# Changing a nanobody against ribosomal protein uL29

The target is large ribosomal subunit protein uL29 from the Terrabacteria group.

Target sequence: MEINEIRKLSNEDIKKKIIEDKEELFKNRLAQSSGTLEKPVVLRQLRKEIARLKTVLTEREMDGEK

Starting nanobody, numbered sequentially rather than by an antibody scheme: QVQLVETGGGLVQTGGSLRLSCKASGRAFSILRTGWFRQAPGKERDFVAKIDAGDGSTTYADSVKGRFTISRDNASNMVYLLMNNLKPEDTAVYYCAAIALVYDEGGGAYEAAYWGQGTQVTVSS

Here is the predicted structure of the unmutated complex.
Amino acid sequence: MEINEIRKLSNEDIKKKIIEDKEELFKNRLAQSSGTLEKPVVLRQLRKEIARLKTVLTEREMDGEK
Amino acid sequence: QVQLVETGGGLVQTGGSLRLSCKASGRAFSILRTGWFRQAPGKERDFVAKIDAGDGSTTYADSVKGRFTISRDNASNMVYLLMNNLKPEDTAVYYCAAIALVYDEGGGAYEAAYWGQGTQVTVSS
């Protein structure tokens, strides 16, 4: 999910997506440790998406939003 | 990675002054925007002030306008919050937060948010 799409979401939906992405990251880390992860790039993609989601929340807080 | 560290908190009397500092350190980053926030016990975190690195524009919460001044030193990656005419209502943990552009190993760049651990400011009667 790109940052422009994220900026259309409510804060509630962003927080939910962060939780979902963290769960998916955990699953893929387990797959990597057991040698079953087919696409290691997914770990980097999930980390970047989580960073984008958190960035939008912080930007909104700096602009006086909730 | 970027780390933010707040310093300068402490105990001060009503009417007094403090200057808070926020130091950003790490590798391969540039700061886009820095903000100060505060959280009193049992309350939500409140916006205090922000400064944009590009044009240097500043924004303040109404409760601190005319009393607080945010500034930056680009050479040192330092951002300051000068707090004058402090009131008991200003008592809180003060946090700095930054939006940074971070450069990865592949030559790409992405925006990320970072928060400090906080510094306590206590204003006594």

All structures and binding effects described here are computed predictions, and none has been measured.

## 1. What does Arg33Tyr/Ala97Ser do to the starting binder?

Predicted binding is much weaker than for the template, the best design so far, which here is the starting nanobody. In the template, Arg33 of CDR1 rests against target Met62, while Ala97 of CDR3 only grazes target Thr58 and Met62. The candidate has no reliable pose, so its contacts are unknown, and it is set aside.

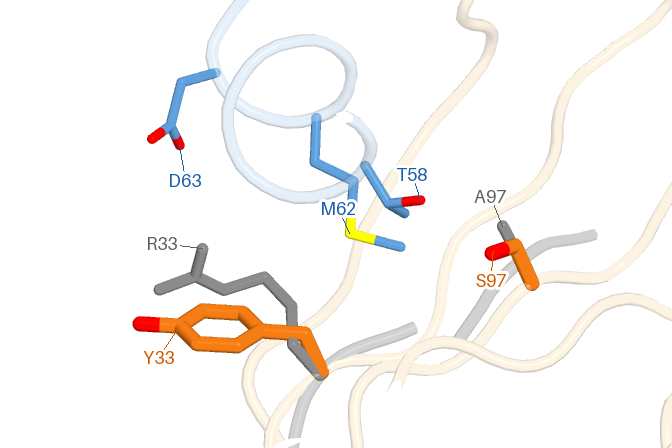
Arg33Tyr/Ala97Ser near target Thr58, Met62 and Asp63, with old side chains gray, new ones orange and target residues blue. Throughout, dashed lines are the polar contacts of just the one model drawn; only those that persist from model to model count as bonds in the text.

## 2. How does Glu111Asn/Ala112Leu/Ala113His in CDR3 fare?

It scores far below the template in the prediction and is dropped. Binder Glu111 and Ala113 originally make backbone hydrogen bonds to target Thr55, and Ala113 also lies against target Thr58. Asparagine removes a negative charge near target Glu59, but the two larger neighbors may crowd the helix. With no dependable pose, that remains a guess.

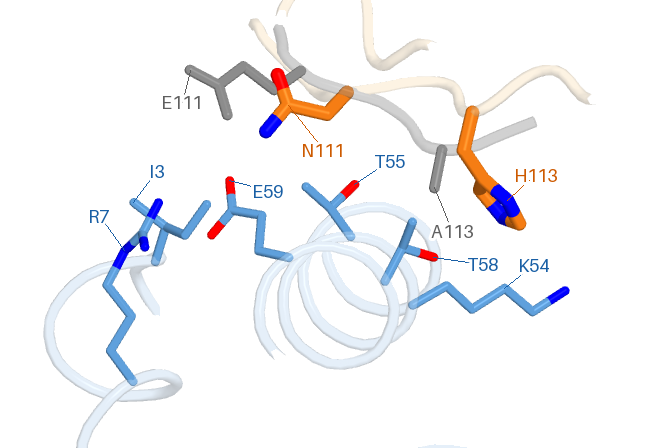
Glu111Asn and Ala113His with target Ile3, Arg7, Lys54, Thr55, Thr58 and Glu59.

## 3. What follows from Arg33Phe/Ala97Val?

These changes are expected to reduce affinity sharply, and the template stays. Both put more hydrophobic side chains near target Met62, which might seem to suit a methionine, yet the model cannot place the binder with confidence. Both candidates with an aromatic ring at binder position 33 also alter position 97, so either site could be responsible.

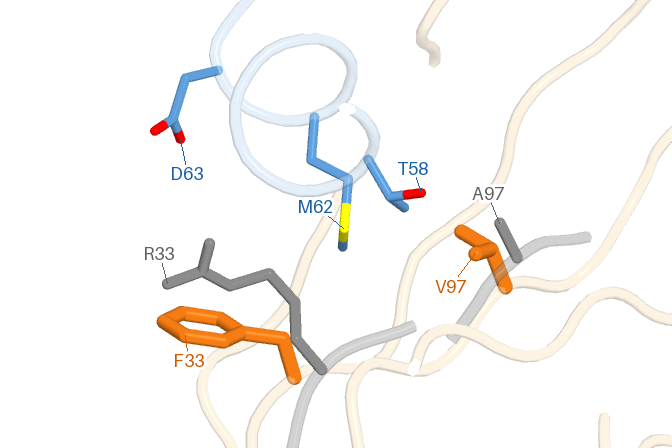
Arg33Phe/Ala97Val beside target Thr58, Met62 and Asp63.

## 4. What is the effect of Gly108Ser/Glu111Leu/Ala112Asp?

The modelled interface improves greatly, and this candidate becomes the template. Binder Leu111 keeps the backbone hydrogen bond to target Thr55 and adds packing there, without the charge that Glu111 held near target Glu59. Binder Asp112, replacing an alanine that hardly reached the target, forms a salt bridge with Lys54, lies against Ala51 and bonds through its backbone to Thr55. Binder Ser108 makes no steady contact.

Nearby, binder Tyr110 settles against target Lys48 and Ala51, and binder Ala113 against target Lys54, although Ile99 and Ala113 lose contacts with target Thr55. Better charge matching and packing plausibly share the credit.

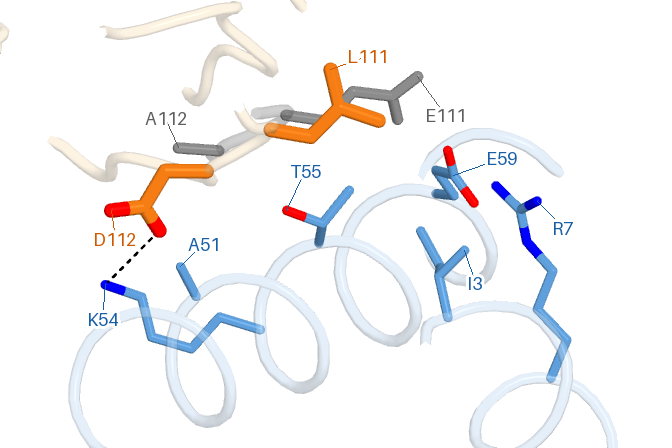
Glu111Leu and Ala112Asp with target Ile3, Arg7, Ala51, Lys54, Thr55 and Glu59.

## 5. Where does Gly35Leu/Ala97Val lead?

The candidate is predicted to bind far worse and is discarded. Binder Gly35 in CDR1 and Ala97 both lightly touch target Met62. Enlarging them may fill the space that the methionine needs or disturb the nanobody itself, but no trustworthy pose emerges to tell these possibilities apart.

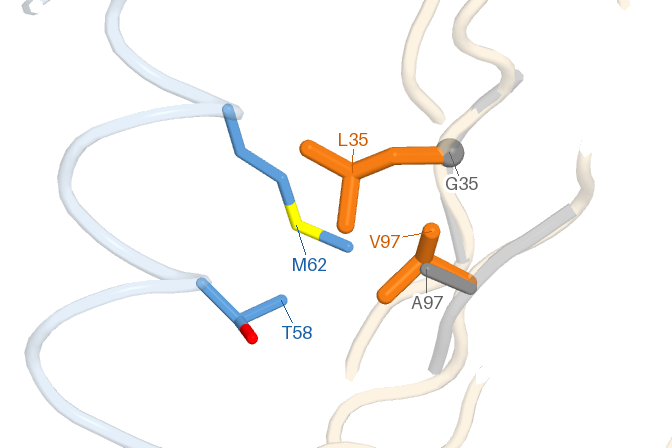
Gly35Leu/Ala97Val, laid onto the template's pose, near target Thr58 and Met62.

## 6. What comes of Asp52Glu/Gly106Tyr?

This pair is expected to enhance affinity, and both changes enter the template. Binder position 52 in CDR2 has no steady target contact with either acid. In CDR3, Gly106 had none either, but Tyr106 lies against target Arg44. An aromatic ring pairs well with arginine's flat, charged end, making the tyrosine the likelier contributor.

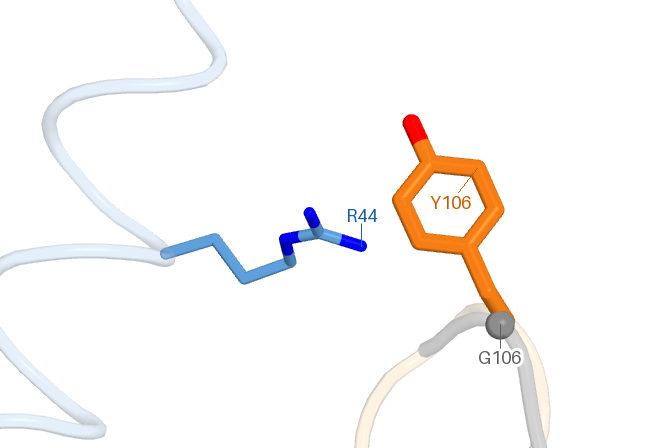
Gly106Tyr next to target Arg44.

## 7. How does the binder respond to Ala98Gly/Ile99Thr?

The modelled interface deteriorates severely, leaving no credible pose, so neither change is kept. In the template, binder Ile99 presses against target Thr58 and Glu59, and Ala98 brushes target Met62. Glycine might loosen the base of CDR3, but its effect cannot be separated from that of the smaller, more polar threonine.

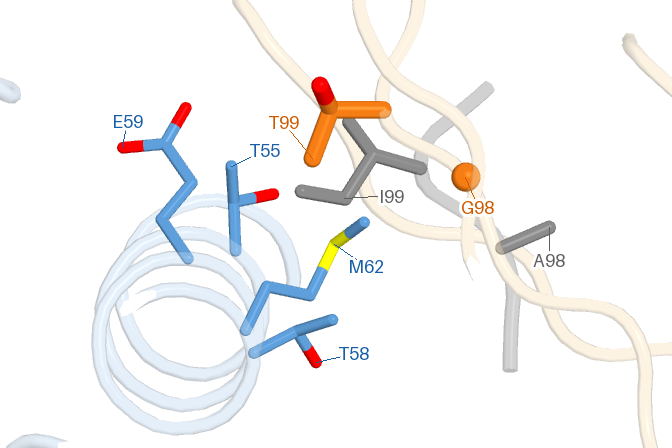
Ala98Gly/Ile99Thr with target Thr55, Thr58, Glu59 and Met62.

## 8. What happens with Lys50Gly/Asp104Ser/Leu111Met?

Predicted binding is far weaker, and the template stands. Binder Lys50 in CDR2 contacts target Met62 and forms a salt bridge with Asp63, while binder Asp104 pairs with target Arg44 and Lys48. The candidate removes both charges and exchanges the leucine on target Thr55 for a more flexible methionine. Losing the salt bridges is a plausible cause, though the pose is too uncertain to inspect.

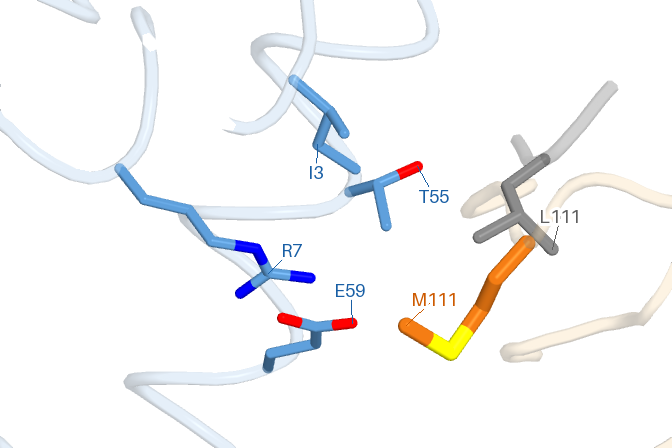
Leu111Met with target Ile3, Arg7, Thr55 and Glu59.

## 9. What does Ser108Tyr/Tyr110Trp do in CDR3?

The candidate scores well below the template in the model and is not adopted. Binder Tyr110 lies against both target Lys48 and Ala51, whereas tryptophan keeps only Lys48. At binder position 108, a faint touch on target Lys48 gives way to an equally faint one on Arg44. The larger rings thus add no packing, although these modest differences do not fully explain so large a drop.

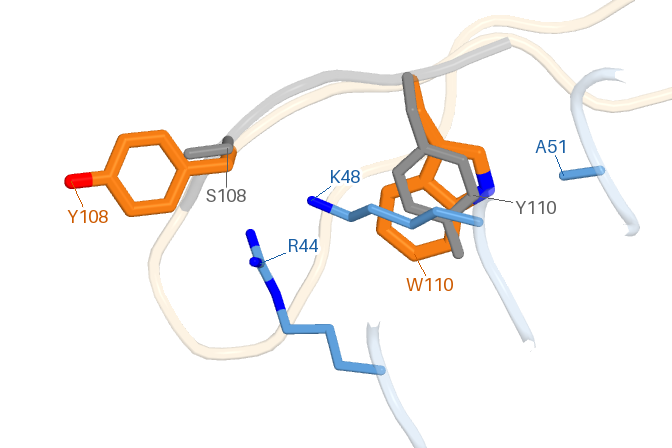
Ser108Tyr/Tyr110Trp near target Arg44, Lys48 and Ala51.

## 10. How does Lys50Tyr/Asp104Asn/Tyr110Phe compare?

A large reduction in affinity is expected, and no pose is reliable, so the template is retained. Binder positions 50 and 104 again lose the charges that pair with target Asp63, Arg44 and Lys48. Position 110 keeps its ring but loses its hydroxyl. The shared outcome with candidate 8 suggests that at least one of the two charges matters in this pose.

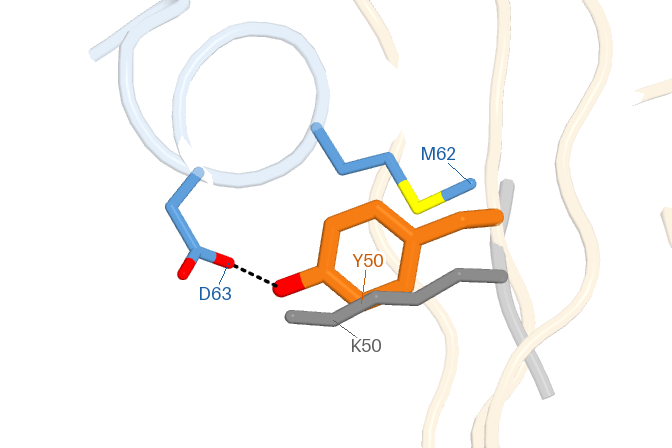
Lys50Tyr beside target Met62 and Asp63.

## 11. What results from Leu32Ile/Ile99Gly?

Predicted binding is stronger, and this candidate is the new template. Binder position 32 in CDR1 makes no steady contact before or after. Glycine at 99 gives up the isoleucine's packing against target Thr58 and Glu59 and merely skims Met62.

The pose shifts, perhaps because removing that side chain lets the binder settle differently. Binder Ala97 now meets target Met62, and binder Glu105 forms salt bridges with target Lys22 and Lys54. In exchange, framework Phe37 and Arg45 lose their contacts with target Glu61, and framework Phe47 leaves target Met62.

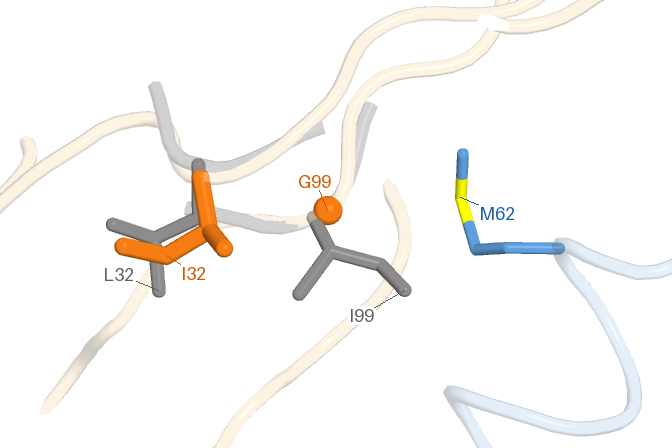
Leu32Ile/Ile99Gly and target Met62, with the old binder laid onto the new pose.

## 12. What is the outcome of Glu52Asp/Tyr106Gly?

The modelled interface deteriorates markedly, so both reversions are rejected. In the current template, binder Tyr106 nestles against target Lys22, Leu25 and Arg47, where the leucine and the long stems of the basic residues suit a ring. Glycine retains only a slight touch on Arg47, and neighboring Glu105 loses both salt bridges. Binder position 52 still has no steady contact, which points toward the tyrosine.

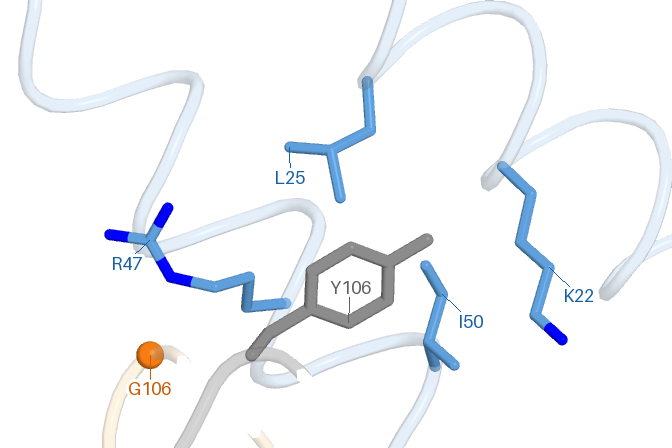
Tyr106Gly with target Lys22, Leu25, Arg47 and Ile50.

## 13. What about Thr34Val/Asp112Thr?

Predicted binding is essentially unchanged, and the template is kept. Since the pose shifted, binder Asp112 only grazes target Thr58, and threonine does the same, so the negative charge appears dispensable here. Valine at CDR1 position 34 gives up a marginal contact with target Met62, and binder Ala97 also loses its packing there, with little net effect.

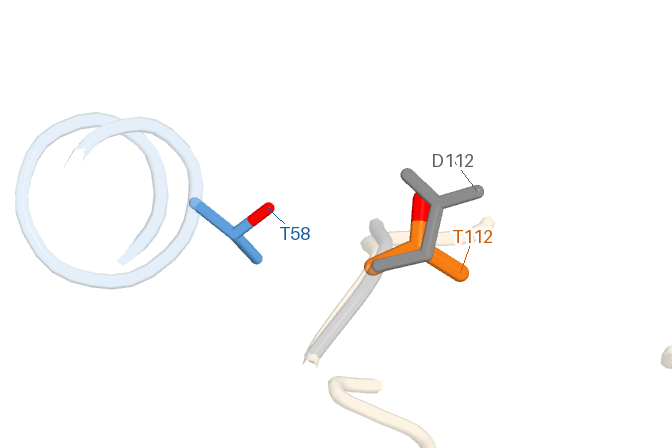
Asp112Thr beside target Thr58.

## 14. How does Leu101Thr/Ala109Asp/Leu111Ile turn out?

This candidate is predicted to bind much worse and is not carried forward. Binder Leu111 lies against target Thr55 and Thr58 and makes backbone hydrogen bonds to both. Isoleucine branches closer to the backbone and may fit that arrangement poorly. However, Asp109 also adds a charge near target Ala51, and Thr101 replaces a leucine with no steady target contact. The lack of a dependable pose leaves the cause open.

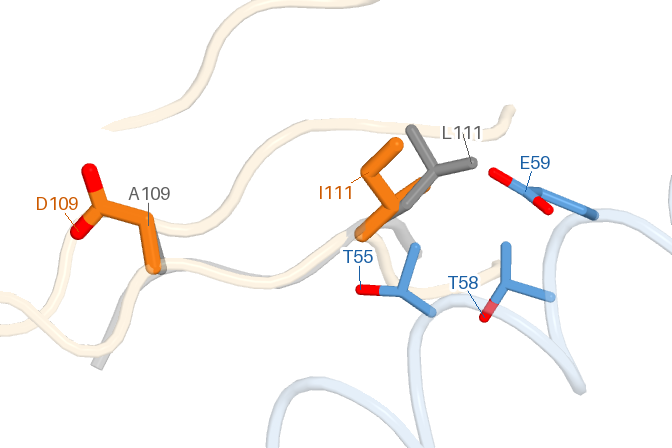
Ala109Asp and Leu111Ile with target Thr55, Thr58 and Glu59.

## 15. What does Gly99Ile/Ala109Ser/Asp112Ala bring?

It is expected to reduce affinity, and the template remains. Binder Ile99 contacts target Thr55, Thr58, Glu59 and Met62, Ala112 gains a backbone hydrogen bond to target Thr55, and Ser109 loses the alanine's light touch on target Ala51.

The pose shifts, restoring the framework contacts given up in candidate 11 while breaking Glu105's salt bridges and Ala97's packing against target Met62. This mirror image suggests that binder position 99 selects the pose, and that more local contact can cost more useful interactions elsewhere.

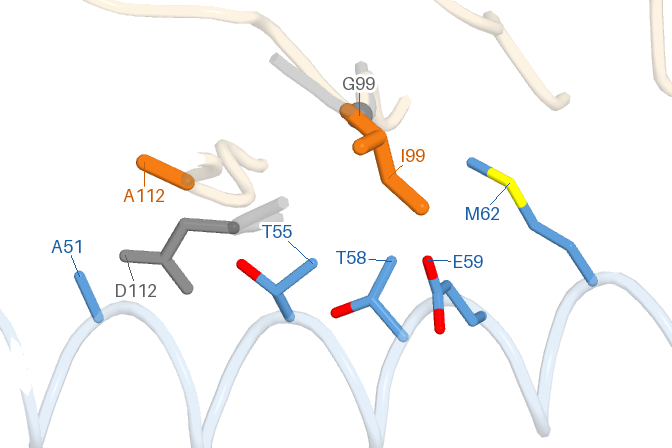
Gly99Ile and Asp112Ala with target Ala51, Thr55, Thr58, Glu59 and Met62, the old binder laid onto the new pose.

## 16. What happens under Ser30Thr/Tyr106Ser/Asp112Val?

The prediction scores this candidate far below the template, which stays in place. Binder Ser106 scarcely reaches target Arg47 and no longer covers Lys22 or Leu25. Both Glu105 salt bridges disappear, as does Ala97's packing against target Met62. Binder position 30 has no steady contact either way, and Val112 brushes target Thr58 as aspartate did. Because Glu52 is retained this time, the result strengthens the case that the ring at 106 matters.

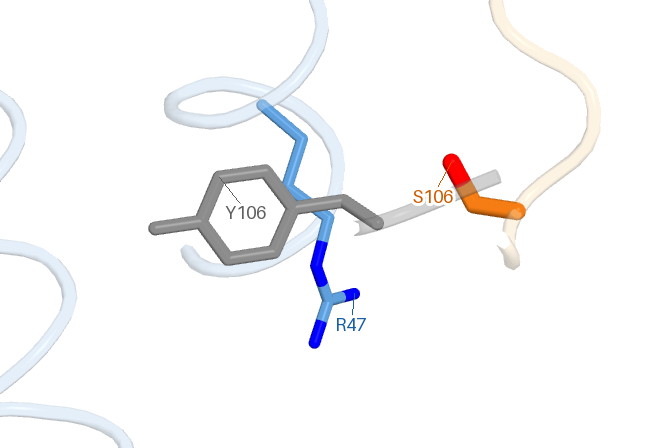
Tyr106Ser near target Arg47, with the old binder laid onto the new pose.

## 17. How does Ser108Gly/Leu111Lys affect the binder?

Predicted binding is much weaker, with no convincing pose, and the changes are dropped. Binder Ser108 has only glancing contacts with target Arg47, Lys48 and Ala51, whereas Leu111 sits firmly against target Thr55 and Thr58. Lysine could in principle pair with nearby target Glu59, but a long, charged side chain may be a poor substitute for leucine's packing. Glycine may also loosen the loop.

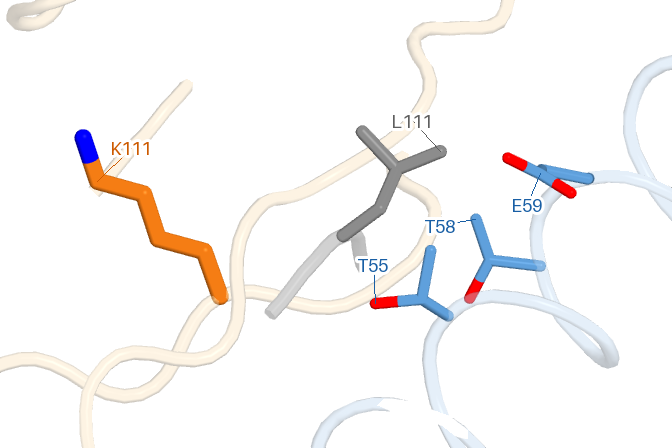
Ser108Gly/Leu111Lys shown at position 111, laid onto the template's pose near target Thr55, Thr58 and Glu59.

## 18. What is predicted for Thr34Ile/Ser108Lys?

The candidate is predicted to bind far worse, so the template carries on. Lysine at binder position 108 would bring a positive charge close to target Arg47 and Lys48, where repulsion is plausible. Isoleucine adds bulk at binder position 34, which lightly touches target Met62. Valine was tolerated there, but the model finds no reliable pose to show whether isoleucine is.

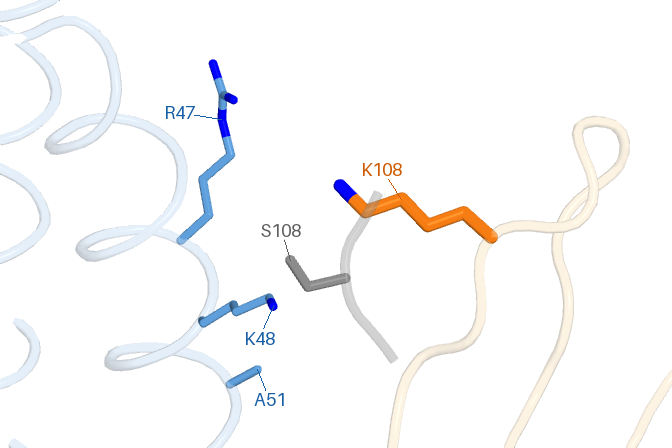
Ser108Lys, laid onto the template's pose, near target Arg47, Lys48 and Ala51.

## 19. Where does Gly99Arg/Tyr106Pro/Leu111Ile leave the design?

The modelled interface deteriorates drastically, and the candidate is rejected. Arginine adds a large side chain where binder Gly99 skims target Met62. Proline removes the ring that covers target Lys22, Leu25 and Arg47, and isoleucine reshapes the contact with target Thr55 and Thr58. With no trustworthy pose, any of the three could account for the decline.

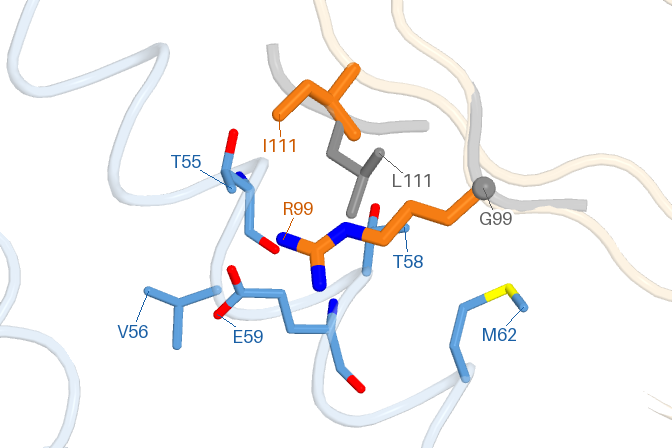
Gly99Arg and Leu111Ile, laid onto the template's pose, with target Thr55, Val56, Thr58, Glu59 and Met62.

## What does this target want from a binder?

The best design is candidate 11, which carries Leu32Ile/Asp52Glu/Ile99Gly/Gly106Tyr/Gly108Ser/Glu111Leu/Ala112Asp. It is predicted to bind far better than the starting nanobody, with a confidently modelled interface.

Final sequence: QVQLVETGGGLVQTGGSLRLSCKASGRAFSIIRTGWFRQAPGKERDFVAKIEAGDGSTTYADSVKGRFTISRDNASNMVYLLMNNLKPEDTAVYYCAAGALVYDEYGSAYLDAYWGQGTQVTVSS

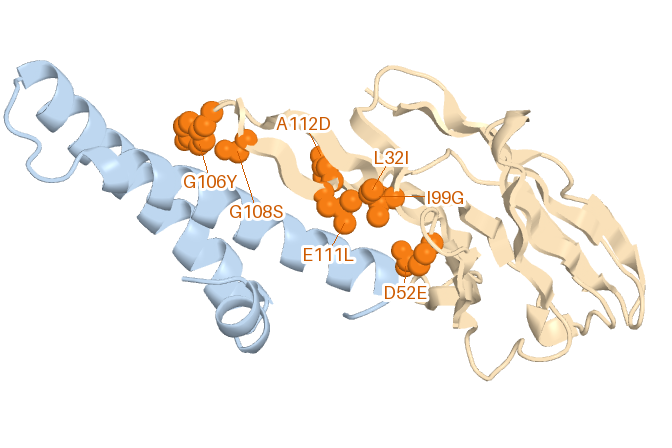
The whole final complex, with the target pale blue, the binder pale orange and side chains that differ from the start as orange spheres.

The predictions favor a CDR3 that fits closely against the target's helices. An aromatic ring at binder position 106 covers target Lys22, Leu25 and Arg47, while an acid at 105 pairs with target Lys22 and Lys54. Binder Tyr110 lies against target Ala51 and Lys54, and Leu111 supplies packing and backbone hydrogen bonds at target Thr55 and Thr58. Glycine at 99 appears to permit this pose, and position 112 accepts threonine as well as aspartate.

Toward the target's C-terminus, the favored design surrounds Met62 with binder Arg33, Phe37 and a small Ala97, and meets Asp63 with the positive charge of binder Lys50. Framework Trp115 contacts and hydrogen-bonds to target Glu61. Framework Glu44, Arg45 and Asp46 hold target Lys66 through packing, a backbone hydrogen bond and a salt bridge, respectively.

The predictions disfavor removing the ring at binder position 106, replacing Leu111, enlarging positions 35, 97, 99 or 108, and neutralizing Lys50 and Asp104 together. Every candidate combines changes, so these are tendencies rather than isolated effects, with the clearest support for keeping tyrosine at 106 and glycine at 99.